The starting design was a 66-residue minibinder with three helices, set against a virion structural protein.

Target sequence: MTTIYNATPHQINFFPKEDVQFDVTQRKFIAAVGATPIYTIEKGTPVNCKTANAPTPVIENCPVSVVGAVQFVSYDPLPEGYDIYIVSNLYRSAVQALGGDTSKLATVTDTVYSAGDVKPCGCLALAVG

Starting binder: QRYPFDFWDLSALTNDEELYEEAEREFYEELRKAFKAYKSGEITFEEYDEIYQQLLLSIMRRLQNQ

Co-folded model of the target and the binder:
């Protein structure tokens, strides 16, 4: 049995495609009224990353304020012993940018919403790698 | 210019639950106003999406400074 660790502060609910419809007005997947997740992965201890501005470049005669671009600085270590780790897209980007291994990292994809809500309530799948 | 992140993903920038929850309330409060304007025909979907992206950027900057 594949082991999955949820390293986000969010419970992750999975819906089958048959219980959702794509709402063209909102351009979102909407769960049917009364639909329940077919699988749920409870949160574990979340992992974070840090960002900082790159050094401010020297630009002569610039008529506007300038700052360095935002860059990733670090990311928290994951617990060992799992096959797949659910992380935020931001954390995955930090790992990738800093040369880490993303092969076991998963992010949620095809976000699902309850009708009339702008907050997510689940997803259709995990994107691994 | 779209960011490949949703508000949900910004939790990775802070361990401060109170700061994150406040940011979440503000984000969704403003997003609901924008969605209402979109549904009423006041703004287009593209304008709604731009508001979403600007709200996301604003929150990201706030969380980065902590």
């Amino acid at each position: 049995m594949t082991t999955i660790y949820n390293a986000t502060p969010h419970q992750i609910n999975f819906f089958p495609k048959e219980d959702v419809q794509f709402d063209v007005t909102q351009r979102k997947f909407i769960a049917a009224v009364g639909a329940t997740p077919i699988y749920t992965i409870e949160k574990g201890t979340p992992v974070n990353c840090k960002t900082a501005n790159a050094p401010t470049p020297v630009i002569e005669n610039c008529p506007v304020s300038v700052v360095g671009a935002v860059q990733f600085v670090s990311y928290d270590p994951l617990p060992e012993g799992y096959d797949i780790y659910i992380v935020s897209n931001l954390y995955r980007s930090a790992v990738q940018a800093l040369g880490g291994d993303t092969s076991k990292l998963a992010t949620v994809t095809d976000t699902v919403y309850s009708a009339g809500d702008v907050k997510p309530c689940g997803c259709l799948a995990l994107a691994v790698g | 210019q779209r960011y490949p992140f949703d508000f949900w993903d910004l939790s990775a920038l802070t361990n401060d639950e109170e700061l994150y929850e406040e940011a979440e309330r503000e984000f969704y409060e403003e997003l609901r106003k924008a969605f209402k304007a979109y549904k009423s025909g006041e703004i287009t979907f593209e304008e709604y999406d731009e508001i979403y992206q600007q709200l996301l950027l604003s929150i990201m900057r706030r969380l980065q400074n902590q």

The binder's first helix lay against target P9, H10 and S88 to L90, and made a backbone-to-backbone hydrogen bond with target C49. Its second helix covered the target loop from V118 to P120, while the third reached target Q26 and T51. All structures and effects described here are a model's predictions, plausible but never measured.

The first mutant was T14→L/Y20→I/F45→D. The backbone of T14 had hydrogen-bonded to target N48, while Y20 and F45 rested on target H10 and Q26. Modelled with the target, it seemed a weaker binder than the start. No reliable pose emerged, though losing two aromatic contacts may have contributed.

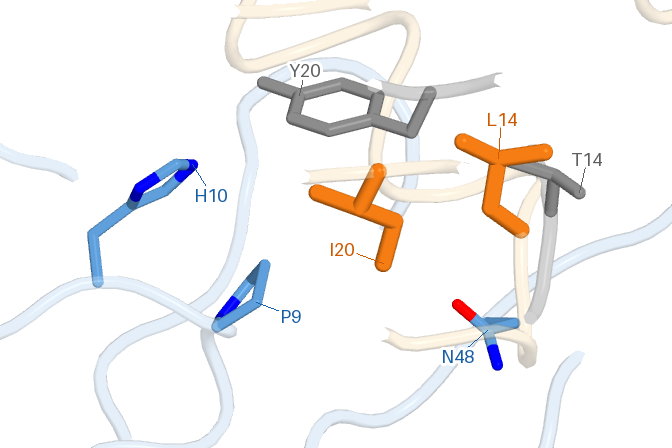
Y20→I and T14→L near target P9, H10 and N48, with old side chains gray, new ones orange and target residues blue. These views use one predicted model apiece and draw its polar contacts as dashes; only those that persist from model to model count as bonds in the text.

A12→Y/T14→N changed the alanine that bonded to target C49 and touched target L90, along with the threonine bonded to target N48. Predicted binding was looser than for the running best, still the starting design. The model could not place this mutant with confidence; perhaps tyrosine was too bulky where the two backbones met.

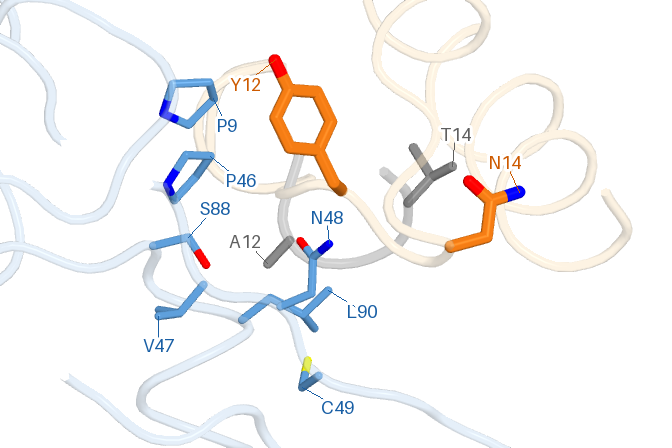
A12→Y and T14→N beside target N48, C49, S88 and L90.

L13→K/E24→H replaced a leucine lying against target L90 and a glutamate salt-bridged to target K119. After these mutations, the target was expected to be bound far worse than by the running best. The pose was uncertain, but putting charge at a greasy contact and removing a charge pair could both have hurt.

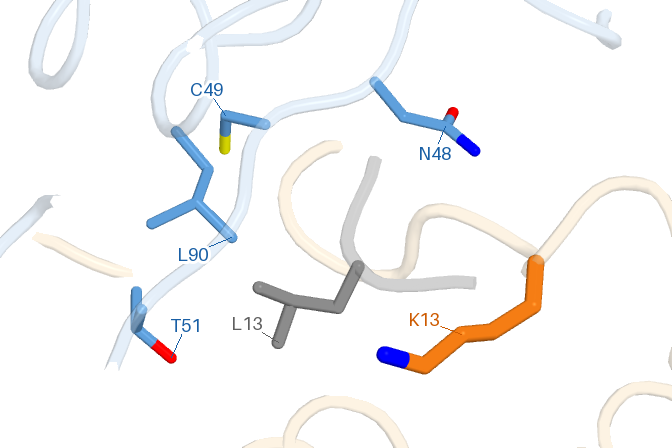
L13→K laid onto the earlier design's pose, near target N48, C49, T51 and L90.

Q64→R swapped out a third-helix glutamine that hydrogen-bonded to target T51. In the model, it performed on par with the running best and was not kept. Arginine leaned on target V70 instead, while binder F5 lost target N89 and L90, and binder D9 eased off target S88. Gains and losses may have cancelled.

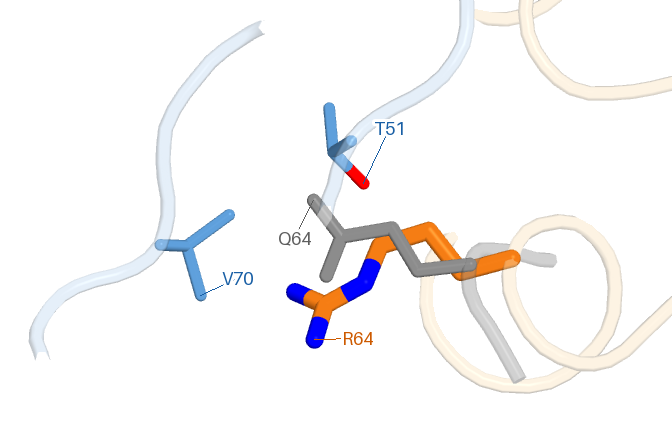
Q64→R with target T51 and V70.

N15→H altered a loop residue that only grazed target N48. The modelled mutant seemed no different as a binder, and the running best stood. Histidine settled against target N48 and hydrogen-bonded to both it and target D76, but binder D9 stopped packing against target S88. New polar bonds may have done little more than replace bonds to water.

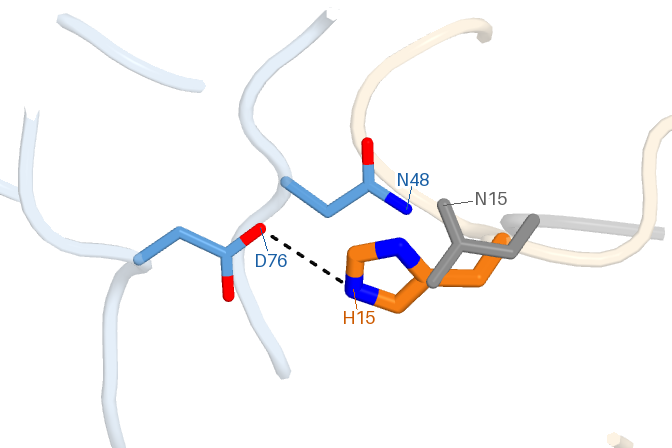
N15→H with target N48 and D76.

W8→S removed a large first-helix ring that touched target H10, I12 and V108. Computed binding was about level with the running best, so tryptophan stayed. Serine kept only the contact with target H10, suggesting that the ring contributed less than its size implied.

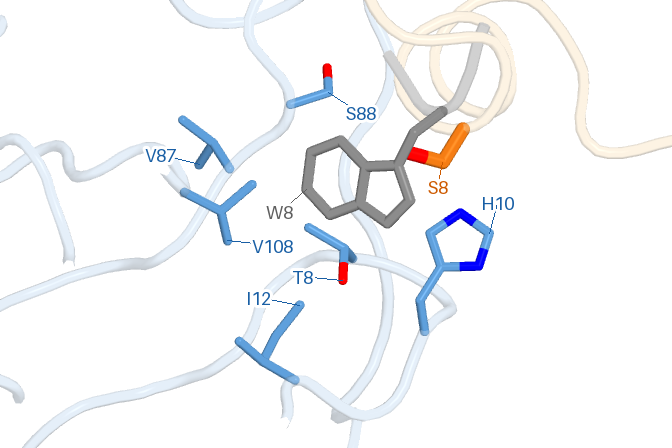
W8→S among target H10, I12, V87 and V108.

M60→F changed a third-helix methionine with no consistent target contact. With this mutation, the target was predicted to be bound better than by the running best. Phenylalanine reached target T51, V70 and L90, its rigid ring probably covering a largely nonpolar patch that flexible methionine had left open. M60→F was carried forward.

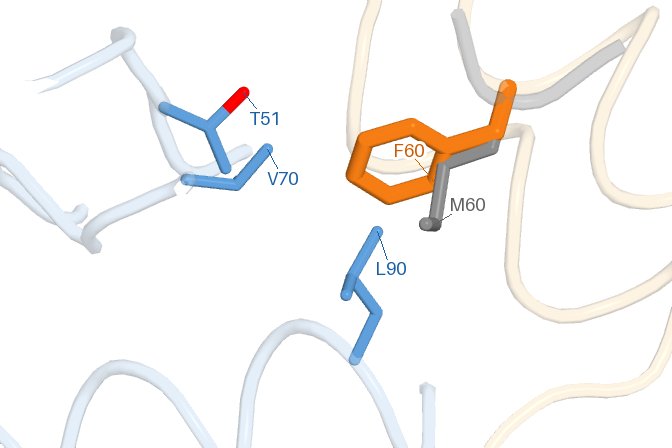
M60→F with target T51, V70 and L90.

On that background came Y28→F/Y38→N/F45→Y. Y28 had rested on target V118 and K119, Y38 on target Q26, and F45 on target T25 and Q26. The mutant performed far worse in the model than the running best. F28 kept its partners and added target P120, N38 lost contact, and Y45 lay on target Q26 and R27. Target H10 gained a hydrogen bond from binder Y20 but lost those from W8 and S11, so the cost may have extended to the first helix.

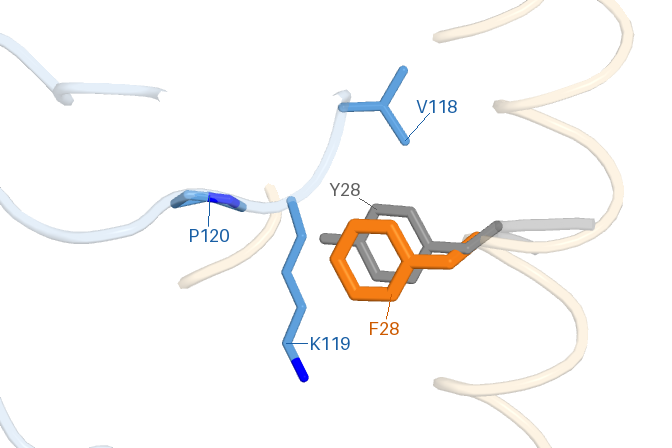
Y28→F against target V118, K119 and P120.

W8→Y/L13→Y put two tyrosines in the first helix. W8 had touched target H10, I12 and V108, with a backbone hydrogen bond to that histidine, and L13 had touched target L90. The modelled mutant seemed a far weaker binder and found no dependable pose. Since position 8 had tolerated serine, suspicion fell on position 13, though neither tyrosine was tested alone.

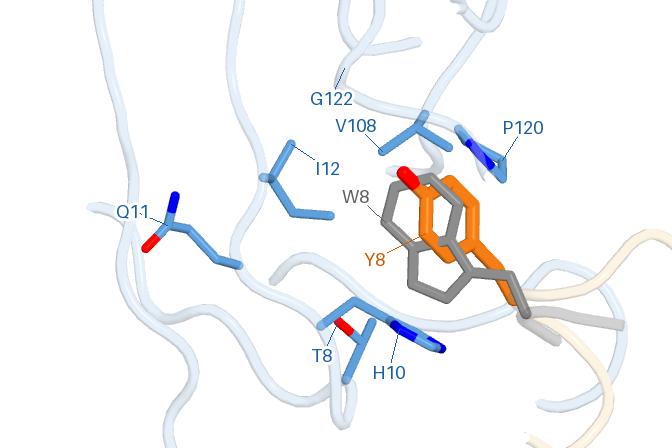
W8→Y near target T8, H10, I12 and V108.

F5→T/A12→L/L13→I changed a ring lying on target N89, L90 and S93, the alanine bonded to target C49, and the leucine beside target L90. Predicted binding was far looser than for the running best. With no trustworthy pose, a lost ring contact and crowding along the first helix were only possible explanations.

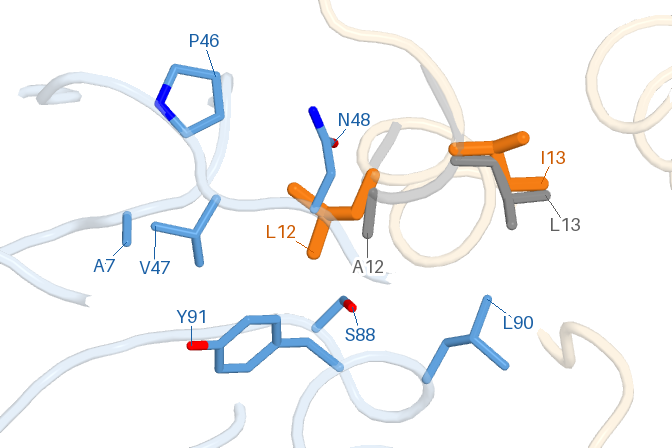
A12→L and L13→I near target V47, N48, S88 and L90.

Y20→A/F45→L trimmed two aromatics, one brushing target H10 and the other resting on target T25 and Q26. The target was expected to be bound far worse than by the running best. A20 made no lasting contact, and L45 kept only target T25. Binder Y28 gained target P120, but W8 and S11 lost their hydrogen bonds to target H10, and F60 left target L90. One or both rings may have helped seat the wider interface.

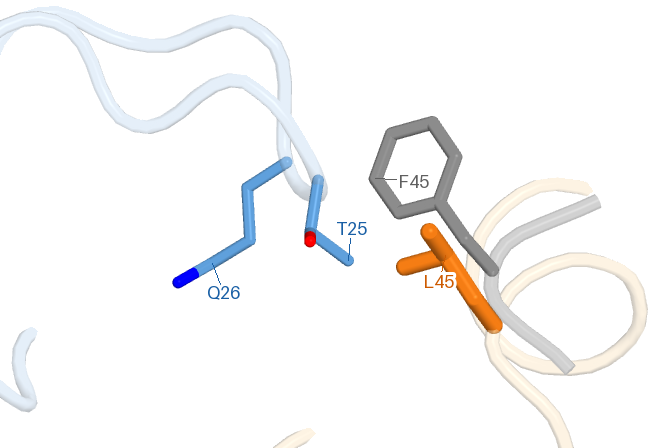
F45→L with target T25 and Q26.

F5→Y/Q64→R added a hydroxyl to the ring on target N89, L90 and S93, and replaced the glutamine bonded to target T51. In the model, the pair performed better than the running best, and both were carried forward. Y5 kept its packing and hydrogen-bonded to target S93, while R64 bonded to target T51 and N53 and lay against target V70. These additions apparently outweighed binder F60 losing target L90. Q64→R had been neutral before F60 arrived, so the gain could have come from tyrosine or from the combination.

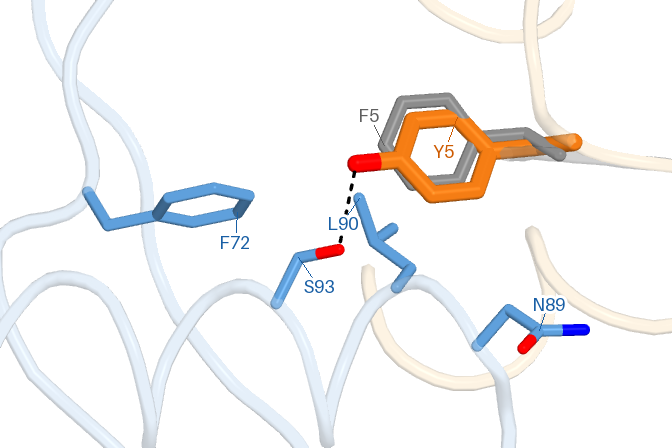
F5→Y with target F72, N89, L90 and S93.

Y38→L/Y48→E/R64→D replaced that arginine and two tyrosines, Y38 skimming target T25 and Q26, and Y48 skimming target K28 and V118. The modelled mutant seemed a weaker binder than the new running best. L38 and E48 held no contact, and binder T14 lost its bond to target N48. D64 still bonded to target T51 but was probably too short to reach target N53 and V70.

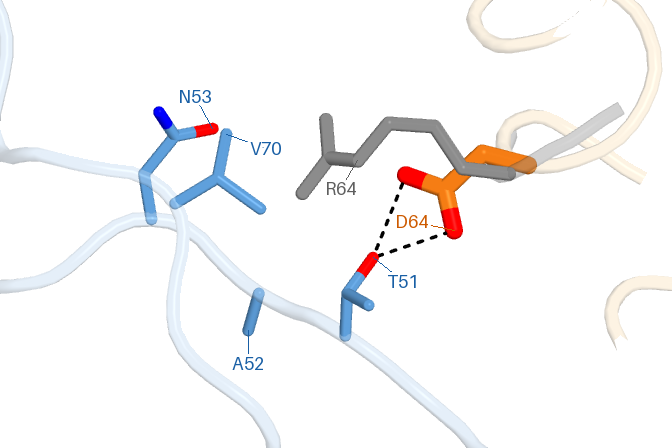
R64→D with target T51, A52, N53 and V70.

A12→M/Y20→L changed the alanine bonded to target C49 and the tyrosine on target H10. Computed binding was far looser than for the running best. Methionine preserved the backbone bond and pressed against target T8, V47, V87, S88 and Y91, but L20 lost contact and binder Y5 stopped packing against target S93. Methionine's many neighbours may have reflected crowding more than a good fit.

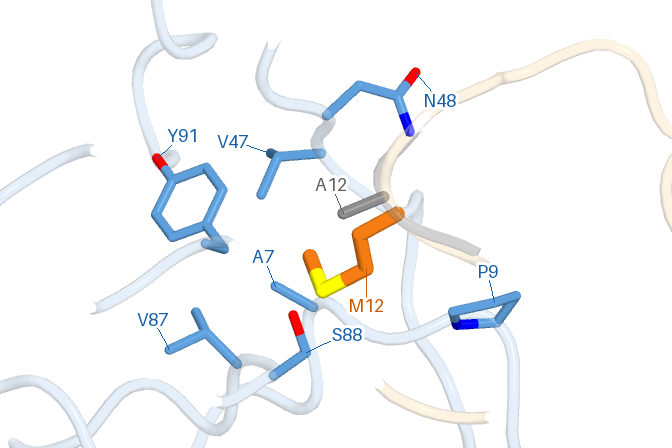
A12→M among target V47, V87, S88 and Y91.

S11→A took the hydroxyl off a serine sitting against target P9. Afterward, the target was predicted to be bound worse than by the running best. Alanine still touched that proline, now joined by binder Y20, while Y5 lost its packing on target S93. Serine hydrogen-bonded to target H10 in some related models, which might explain the hydroxyl's value.

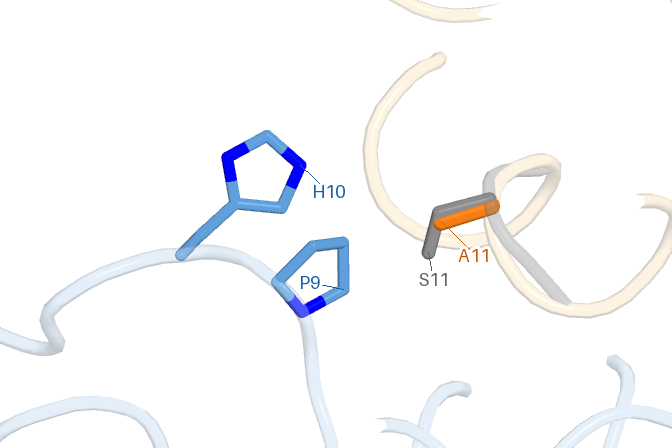
S11→A with target P9 and H10.

S11→Y/E24→F/F60→I altered the serine on target P9, the glutamate paired with target K119, and the ring on target V70. It performed far worse in the model than the running best. The binder shifted, with Y11 against target T8, P9 and S88 and bonded to the S88 backbone. F24 and I60 held no contact, and binder Y5 lost target N89 and S93. The new tyrosine's grip apparently could not repay those losses.

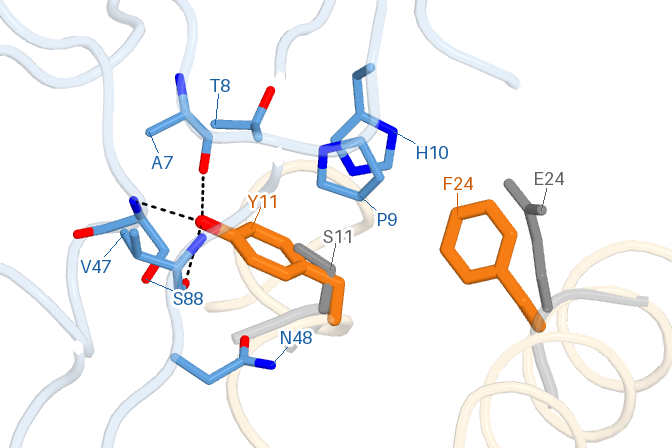
S11→Y and E24→F, with target T8, P9, H10 and S88.

Y3→F/K39→Q/R61→E changed three residues that had no stable contact with the target. The modelled mutant seemed a stronger binder, and all three were kept. The new residues made no stable contact either, and binder F45 slipped off target Q26, so the contacts did not explain the gain.

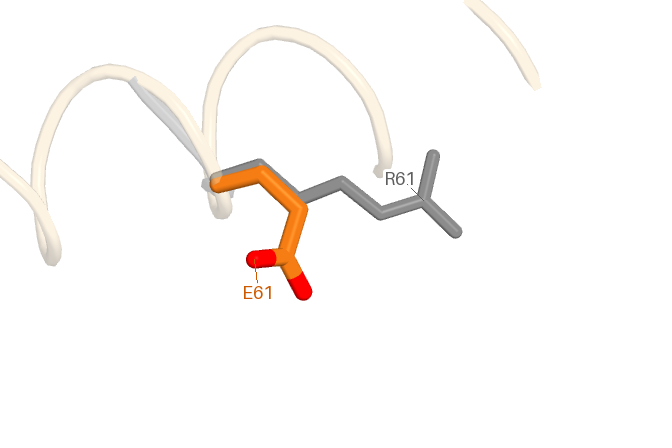
R61→E, with no target residue close enough to be drawn.

That mutant was the best overall, carrying Y3→F/F5→Y/K39→Q/M60→F/R61→E/Q64→R, and was predicted to bind far better than the start.

Final binder: QRFPYDFWDLSALTNDEELYEEAEREFYEELRKAFKAYQSGEITFEEYDEIYQQLLLSIFERLRNQ

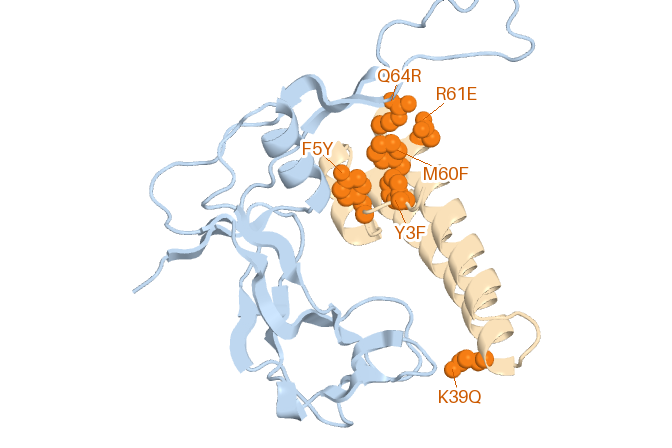
The final complex, with the target pale blue, the binder pale orange and side chains that differ from the start as orange spheres.

For this target, the predictions favored phenylalanine at binder position 60, against target V70, the only gain traced to a single mutation. They also favored, as a pair, side chains that both pack and hydrogen-bond: tyrosine at 5 for target N89, L90 and S93, and long arginine at 64 for target T51, N53 and V70.

In the first helix, the favored design kept D9 bonded to target S88 and N89, a small hydroxyl-bearing serine at 11, alanine at 12 by target C49, and leucine at 13 on target L90. W8 made broad contact, though serine did as well in the starting design. Elsewhere, binder Y28, L31 and F35 gave target V118 a hydrophobic cover, acidic E24 met target K119, and aromatic Y20, Y38 and F45 lay by target H10, T25 and R27, respectively.

The predictions argued against removing the hydroxyl at binder position 11. They also discouraged enlarging A12 or replacing L13, Y20, E24, Y38 or F45, though those warnings all came from mutants with several changes at once.